# Notebook: a three-helix-surface minibinder against a DUF1993 domain protein

An exposed phenylalanine on a helix of the target was the most distinctive feature of this site, because side chains from both helices of the binder converged on it. The target was a DUF1993 domain-containing protein from Erythrobacteraceae, and the binder was a 73-residue minibinder. Every structure and every verdict below was computed, and nothing here has been tested at the bench.

Target sequence: MHTAETLLTTYDNMLGSLDGWLGKAADHGGDALLERRLTDDMFPLSRQVRFCCNLPGETMAGAAGVAYSSSDIDDETLTAARERIAATRALIQGWRKTPFGGDDAAVELSLANGMTFDLDTAGYVRDWALPQFYFHLMTAYAILRTAGVPLGKADYVGYMFRYLRQPPASAS

Starting binder sequence: MTEEERKAEIFRDYFAARRALEEEKERAVKELMPDGDPLAIARVRRAFEQAEFELMFDFLKALGDDPGTFFNE

In silico complex, binder last:
């Protein structure tokens, strides 16, 4: 399986899960949950969601040269956050059709402090992009869970039911 | 009804409902596809995905009330 296909499918699956969590959040605390943090020195739920939505495009820009501008807006309503997720998932579908460089293509990761990291596409995805995405995704999950939103593993990997085996049609 | 018969019915109902929902999703997406706005398509997919999650939660709830999950009584 090509690294880009796995990456984009992973982002799409997990953004779908995140959307579902925010759907439940609407019924269990509403927009006020967007300001919650796990600790005072960690970002609020709104920003964790923004980072999850920015990372697919940032990954495509860094690894494949796709033109992308990250949002710097923390959504103030769950509706707006869910629309951002929908918009991001639409972009992901478009990127499935875009030719990508090979897994060995060089990637340069430059940080504002002057550090530059030399990777290939596979390493950039495996060692930077996905860890960053899951960090923010899991932080969003934890904020919602500790706030009382009724989330569990089925909410986290609900897309797995796509693979559920239908039992044989034996008598019962 | 035996425990096995009860579980089999739960599985049959879930897969029947999931197939029906998938067919409805495919029709809704097809109506948008030739020139459809990607965001409009994403919103349709989101609505059906939410319905699929609701089916999944109902399925898990039905299985979780199954006496078989407490066989180590």
């Amino acid at each position: 399986m090509h690294t880009a296909e796995t990456l984009l499918t992973t982002y799409d699956n997990m953004l779908g899960s995140l959307d579902g969590w925010l759907g439940k959040a609407a019924d269990h605390g509403g927009d006020a949950l967007l300001e919650r943090r796990l600790t005072d020195d960690m970002f609020p739920l709104s920003r964790q969601v923004r980072f999850c939505c920015n990372l697919p495009g940032e990954t495509m820009a860094g690894a494949a040269g796709v033109a992308y501008s990250s949002s710097d807006i923390d959504d103030e309503t769950l509706t707006a956050a869910r629309e951002r997720i929908a918009a991001t998932r639409a972009l992901i579908q478009g990127w499935r059709k875009t030719p990508f460089g090979g897994d060995d293509a060089a990637v340069e990761l430059s940080l504002a402090n002057g550090m530059t990291f030399d990777l290939d596409t596979a390493g950039y995805v495996r060692d930077w992009a996905l860890p960053q995405f899951y960090f923010h995704l899991m932080t969003a999950y934890a904020i919602l869970r500790t706030a009382g939103v009724p989330l569990g593993k089925a909410d986290y990997v609900g897309y797995m039911f796509r693979y559920l085996r239908q039992p044989p049609a034996s008598a019962s | 009804m035996t425990e096995e018969e009860r579980k089999a019915e739960i599985f049959r109902d879930y897969f029947a409902a999931r197939r029906a929902l998938e067919e409805e999703k495919e029709r809704a997406v097809k109506e948008l596809m030739p020139d459809g706005d990607p965001l409009a398509i994403a919103r349709v997919r989101r609505a059906f995905e939410q319905a699929e999650f609701e089916l999944m939660f109902d399925f898990l709830k039905a299985l979780g009330d199954d006496p078989g999950t407490f066989f180590n009584e």

That phenylalanine was the target's Phe161. In the starting model, the binder's Met56, Phe59 and Leu60 lay against it, and the side chain of the binder's Arg18 hydrogen-bonded to its backbone. Nearby, the binder's Phe11, Tyr14 and Phe15 covered the target's Leu164 to Pro167. Farther along binder helix 2, Leu39 and Ala42 met a surface of target alanines, while Arg43, Arg46 and Glu49 paired with charged target residues. The starting design served as the first reference.

## 1. Lysine in place of Arg46

The mutant with lysine in place of Arg46, on binder helix 2, was predicted to be deleterious, and the reference stayed unchanged. Arg46 had packed against the target's Asp19, formed a salt bridge with Glu83 and hydrogen-bonded to the backbone of Arg82, despite lying near that residue's like charge. The lysine could not be placed reliably, so its own contacts remained unknown. Lysine keeps the positive charge but has fewer groups for hydrogen bonding, which may be why it was a poor substitute.

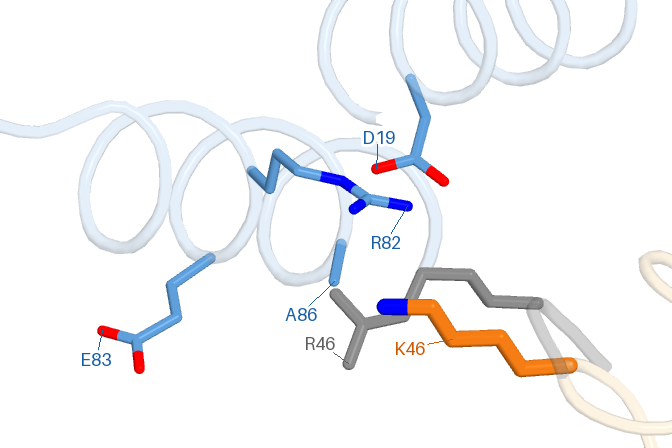
Lysine (orange) in place of Arg46 (gray) on the binder, with the target's Asp19, Arg82, Glu83 and Ala86 in blue. These views use one predicted model apiece and draw its polar contacts as dashes; the discussion ignores those that don't recur across predictions.

## 2. Isoleucine in place of Met56

Isoleucine in place of Met56, on binder helix 2, was predicted to be neutral, so the reference was kept. Met56 had rested on the target's Ala154, Gly158 and Phe161, a largely nonpolar patch. No dependable position emerged for the isoleucine. Both side chains are nonpolar and of broadly similar bulk, which would fit the absence of a clear effect.

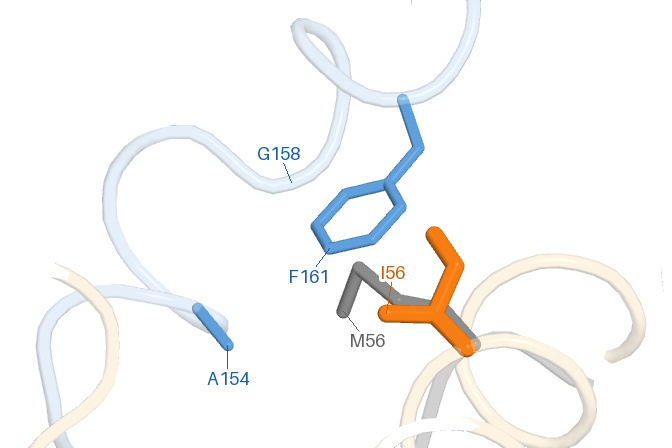
Isoleucine in place of the binder's Met56, shown with the target's Ala154, Gly158 and Phe161.

## 3. Leucine in place of Ala42, aspartate in place of Leu60

This mutant combined two changes on binder helix 2: leucine in place of Ala42 and aspartate in place of Leu60. Together they were predicted to destabilize the complex, and neither was carried forward. Ala42 had touched the target's Ala90, and Leu60 had packed against Phe161. The model was unsure of both replacements. A charged aspartate would be expected to suit an aromatic neighbor less well than leucine did, but the pair was tested together, so the loss cannot be assigned to either change.

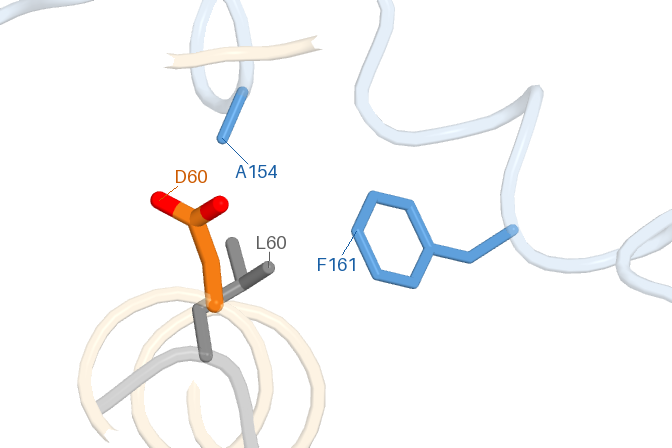
Aspartate in place of the binder's Leu60, with the target's Ala154 and Phe161.

## 4. Isoleucine in place of Glu5, asparagine in place of Phe59

Isoleucine in place of Glu5, on helix 1, was paired with asparagine in place of Phe59, on helix 2. The double mutant was predicted to be deleterious, leaving the reference as it was. Glu5 had held no steady contact with the target, whereas Phe59 had lain against the target's Phe161 and Leu164. Neither new side chain had a trustworthy placement. Asparagine is smaller and polar, so a loss of nonpolar contact is a plausible contributor, though the change at position 5 was not separated from it.

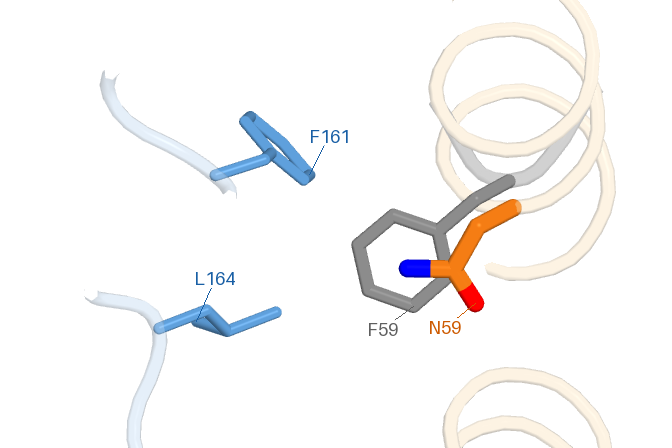
Asparagine in place of the binder's Phe59, near the target's Phe161 and Leu164.

## 5. Tyrosine in place of Arg12 and of Phe15

Two helix 1 residues changed at once, with tyrosine in place of Arg12 and tyrosine in place of Phe15. The outcome was predicted to be neutral, and the reference did not move. Arg12 had made no lasting contact, while Phe15 had packed against the target's Leu164, Arg165 and Gln166. The new tyrosines were not confidently positioned. At position 15 tyrosine retains an aromatic ring, which may have helped it stand in for phenylalanine, although compensation between the two changes cannot be excluded.

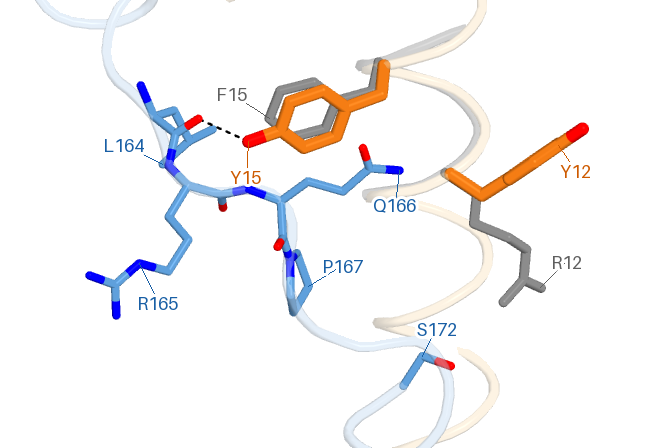
Tyrosine in place of the binder's Phe15 and Arg12, with the target's Leu164, Arg165, Gln166, Pro167 and Ser172.

## 6. Phenylalanine in place of Leu39

With phenylalanine in place of Leu39, on binder helix 2, the complex was predicted to be destabilized. The change was dropped. Leu39 had packed against the target's Ala86 and Ala87, two small residues on a helix. How the phenylalanine would sit was unclear. Its larger, rigid ring may have been harder to accommodate there than leucine.

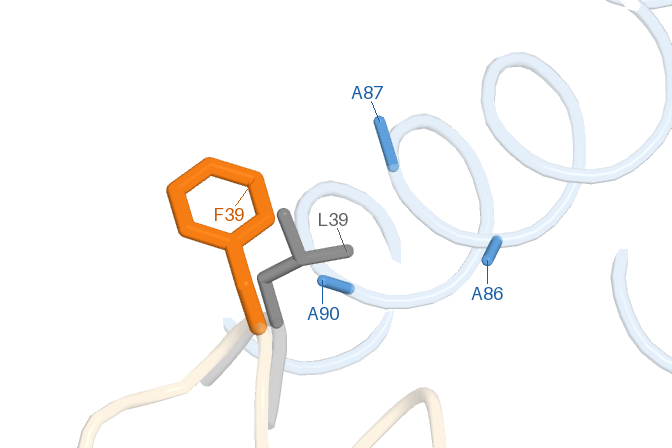
Phenylalanine in place of the binder's Leu39, laid onto the earlier design's pose beside the target's Ala86, Ala87 and Ala90.

## 7. Aspartate in place of Arg18

Aspartate in place of Arg18, on binder helix 1, was predicted to be deleterious, and Arg18 remained in the reference. Its side chain had hydrogen-bonded to the backbone of the target's Phe161. The aspartate had no reliable pose. Being shorter and oppositely charged, it was probably unable to replace that interaction.

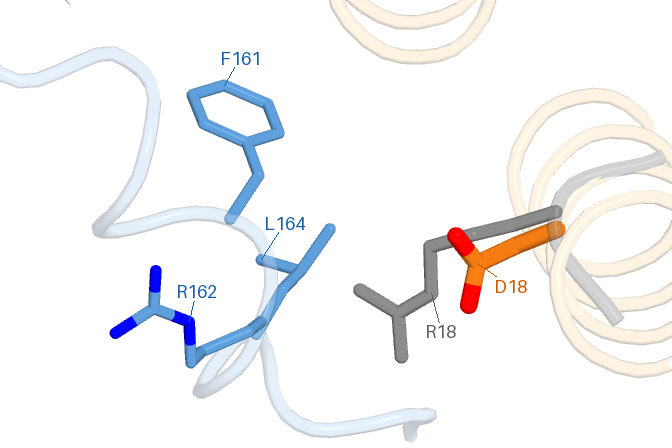
Aspartate in place of the binder's Arg18, with the target's Phe161, Arg162 and Leu164.

## 8. Aspartate in place of Glu5

The next mutant carried aspartate in place of Glu5, near the start of binder helix 1. It was predicted to be neutral, and the reference was retained. Neither the glutamate nor the aspartate had a steady target contact. Elsewhere, the binder's terminal Glu73 newly packed against the target's Gly152 and hydrogen-bonded to the backbone of Lys153, without a visible benefit overall. The change preserved negative charge at a position that contributed little direct contact, consistent with the small effect.

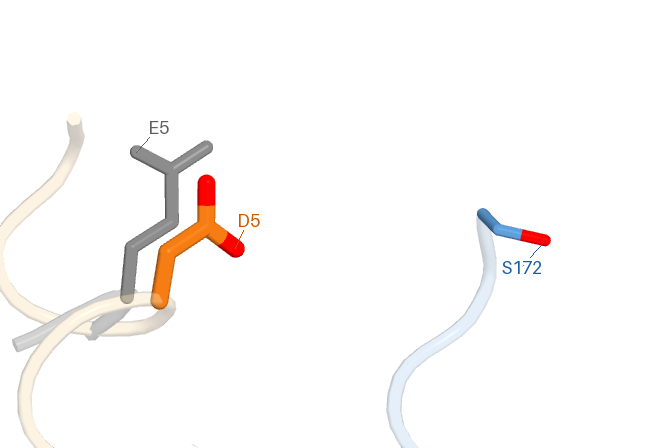
Aspartate in place of the binder's Glu5, with the target's Ser172 drawn.

## 9. Tyrosine in place of Phe57

Tyrosine in place of Phe57, on binder helix 2, was predicted to be beneficial, and this mutant became the new reference. Phe57 had packed against the target's Lys24, Ala154 and Asp155. Tyr57 still packed against Asp155 and added hydrogen bonds to both Lys24 and Asp155. The likely advantage was the hydroxyl group, which gave an aromatic side chain a way to engage two charged neighbors.

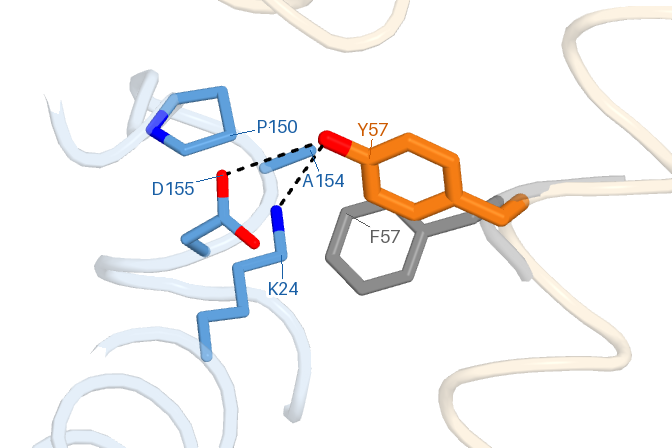
Tyrosine in place of the binder's Phe57, with the target's Lys24, Pro150, Ala154 and Asp155.

## 10. Phenylalanine in place of Ala42, glutamine in place of Glu49

Built on the Tyr57 reference, this mutant had phenylalanine in place of Ala42 and glutamine in place of Glu49, both on helix 2. The pair was predicted to be strongly deleterious, so the reference held. Ala42 had packed against the target's Ala90, and Glu49 had formed a salt bridge with Arg89. Neither replacement could be placed with confidence. Added bulk at 42 and lost charge at 49 are both plausible causes, and the experiment did not separate them.

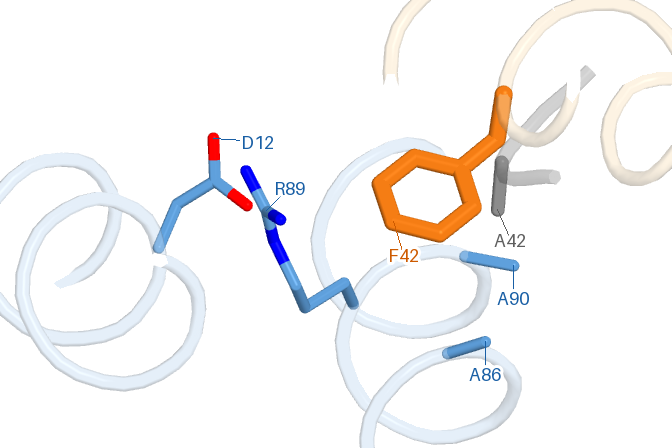
Phenylalanine in place of the binder's Ala42, with the target's Asp12, Ala86, Arg89 and Ala90.

## 11. Glutamate in place of Arg18, leucine in place of Glu22

Glutamate in place of Arg18 was combined with leucine in place of Glu22, both on helix 1. A large destabilization of the complex was predicted, and both changes were discarded. Arg18 had again supplied the hydrogen bond to the backbone of the target's Phe161, while Glu22 had no steady contact. The new poses were uncertain. Reversing the charge at 18 probably hurt, as the earlier aspartate mutant suggested, but the share due to position 22 is unknown.

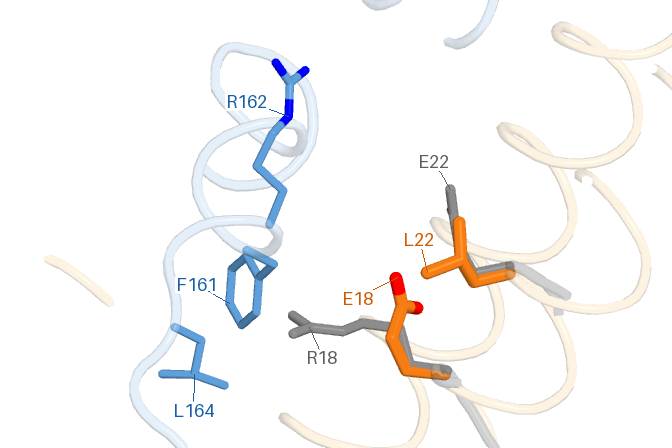
Glutamate in place of the binder's Arg18 and leucine in place of Glu22, with the target's Phe161, Arg162 and Leu164.

## 12. Leucine in place of Pro38, aspartate in place of Asn72

Here leucine in place of Pro38, on helix 2, accompanied aspartate in place of Asn72, in the C-terminal loop. The mutant was predicted to stabilize the complex and became the reference. Pro38 had only grazed the target's Ala90, and Asn72 had made similarly slight contact with Lys153. Leu38 packed against Ala90, while Asp72 formed a salt bridge with Lys153. Nonpolar contact and charge pairing could each have helped, but their contributions were not isolated.

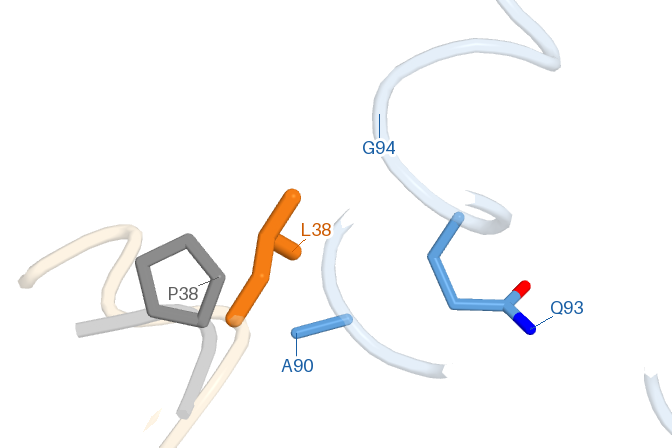
Leucine in place of the binder's Pro38, with the target's Ala90, Gln93 and Gly94.

## 13. Tryptophan in place of Phe11, leucine in place of Gly68

Tryptophan in place of Phe11, on helix 1, was tested with leucine in place of Gly68, in the C-terminal loop. This double mutant was predicted to be beneficial, and both changes entered the reference. Phe11 had packed against the target's Pro167; Trp11 reached Leu164 as well. Gly68 had made marginal contact with Gly152 and Lys153, whereas Leu68 packed against Pro150 and Leu151. Greater nonpolar contact is a reasonable explanation, with credit left undivided.

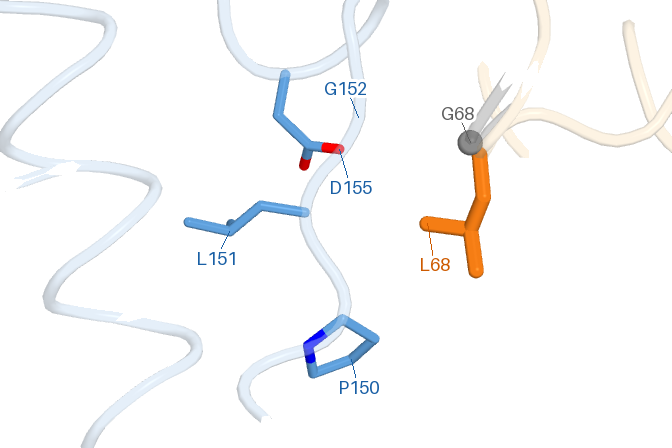
Leucine in place of the binder's Gly68, with the target's Pro150, Leu151, Gly152 and Asp155.

## 14. Arginine in place of Phe53

Arginine in place of Phe53, on binder helix 2, was predicted to stabilize the complex, and the mutant was adopted as the reference. In the preceding reference, Phe53 had packed against the target's Lys24 and Asp155. Arg53 instead formed a salt bridge with Asp19 and packed against Gly20, although it also came near the like-charged Arg82. Tyr57 regained packing against Asp155. The new charge pairing probably outweighed the nearby repulsion.

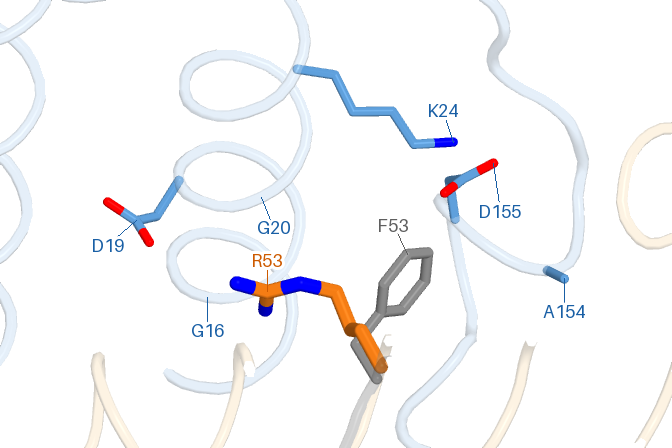
Arginine in place of the binder's Phe53, with the target's Gly16, Asp19, Gly20, Lys24, Ala154 and Asp155.

## 15. Glutamine in place of Arg18, phenylalanine in place of Leu68

Glutamine in place of Arg18 was joined by phenylalanine in place of Leu68. The combination was predicted to be deleterious and was not kept. Gln18 made no steady target contact, so the hydrogen bond to the backbone of Phe161 was gone. Phe68 still packed against the target's Pro150 and Leu151. Elsewhere, the binder's Phe71 gained contact with Met160, and Asp72 showed a salt bridge with Lys153 that was absent from the reference model. The lost Arg18 interaction is the likelier weakness, but the two changes were not tested apart.

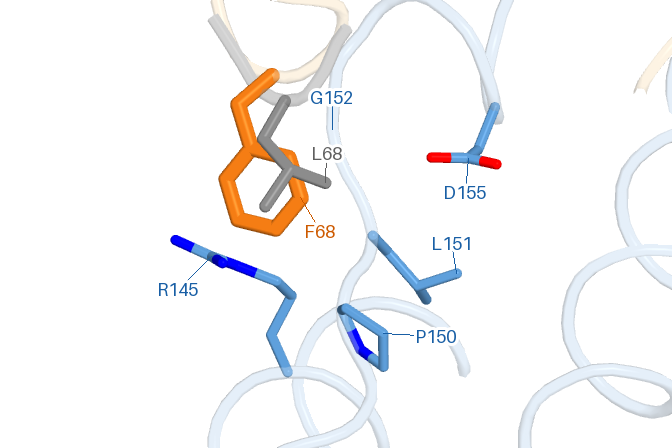
Phenylalanine in place of the binder's Leu68, with the target's Arg145, Pro150, Leu151, Gly152 and Asp155.

## 16. Glutamate in place of Met33, tyrosine in place of Phe48

Glutamate in place of Met33, on helix 1, and tyrosine in place of Phe48, on helix 2, were introduced together. They were predicted to be neutral, and the reference remained in place. None of the four side chains, old or new, held a steady contact with the target. Their distance from the interface fits the lack of effect.

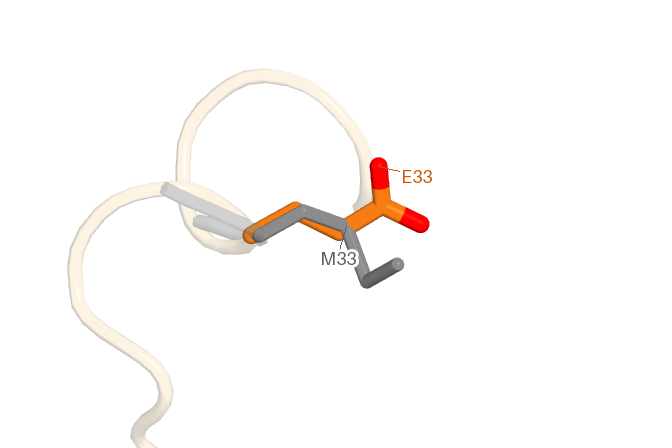
Glutamate in place of the binder's Met33, with no target residue close enough to be drawn.

## 17. Asparagine in place of Arg46, asparagine in place of Leu55

Both changes in this mutant lay on helix 2: asparagine in place of Arg46 and asparagine in place of Leu55. It was predicted to destabilize the complex, and the reference was left intact. Asn46 still packed against the target's Asp19 and hydrogen-bonded to Arg89, but the salt bridge with Glu83 and the hydrogen bond to the backbone of Arg82 were lost. Arg53 gained a hydrogen bond to the backbone of Gly16. Position 55 lacked steady target contact before and after. Losing the positive charge at 46 probably mattered, though a contribution from 55 remains possible.

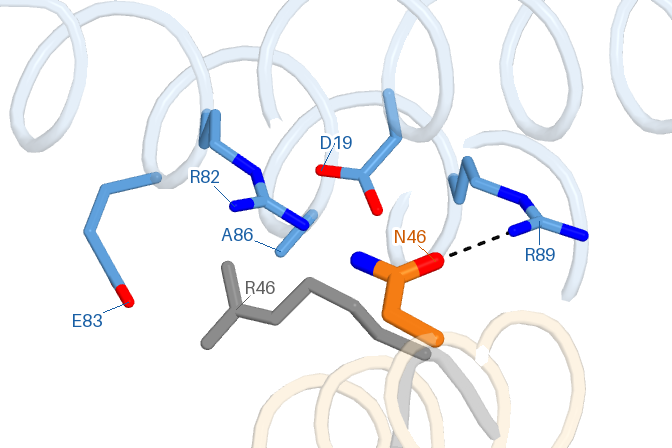
Asparagine in place of the binder's Arg46, with the target's Asp19, Arg82, Glu83, Ala86 and Arg89.

## The best design and what this target wants

The best design was the reference established with Arg53. It also carried Trp11, Leu38, Tyr57, Leu68 and Asp72, and was predicted to be far better than the starting design.

Final binder sequence: MTEEERKAEIWRDYFAARRALEEEKERAVKELMPDGDLLAIARVRRAFEQAERELMYDFLKALGDDPLTFFDE

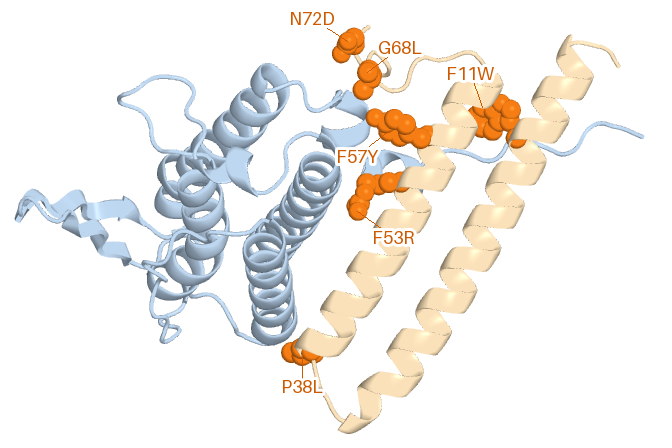
The whole final complex, with the target in pale blue, the binder in pale orange and the side chains that differ from the start as orange spheres.

For this target, the predictions favored a nonpolar center around Phe161 and Leu164, surrounded by matched charges. Binder positions 56, 59 and 60 supplied nonpolar contact at that center. Isoleucine was tolerated at 56, while polar replacements at 59 and 60 appeared only in unfavorable pairs, so caution there is sensible but not proven. Aromatic residues suited positions 11 and 15, with tryptophan at 11 favored alongside Leu68.

Arginine was the best choice tried at 18 and 46. Aspartate at 18 and lysine at 46 were unfavorable even alone, so charge reversal at 18 and the loss of arginine's particular contacts at 46 are best avoided. Tyrosine at 57 and arginine at 53 each helped alone, by engaging Lys24 and Asp155 in the first case and Asp19 in the second.

Against the target's alanine-rich helix, leucine was preferred to phenylalanine at 39. Larger residues at 42 fared poorly, but always with a second change, so keeping alanine there is a cautious choice. Leucine at 38 and aspartate at 72 were favored as a pair; the salt bridge from Asp72 to Lys153 did not persist in the final model, so its value is uncertain. Glu49 is worth retaining opposite Arg89, though its importance was never isolated. Positions without steady target contact, such as 5, 33 and 48, offered little predicted gain from the changes tried.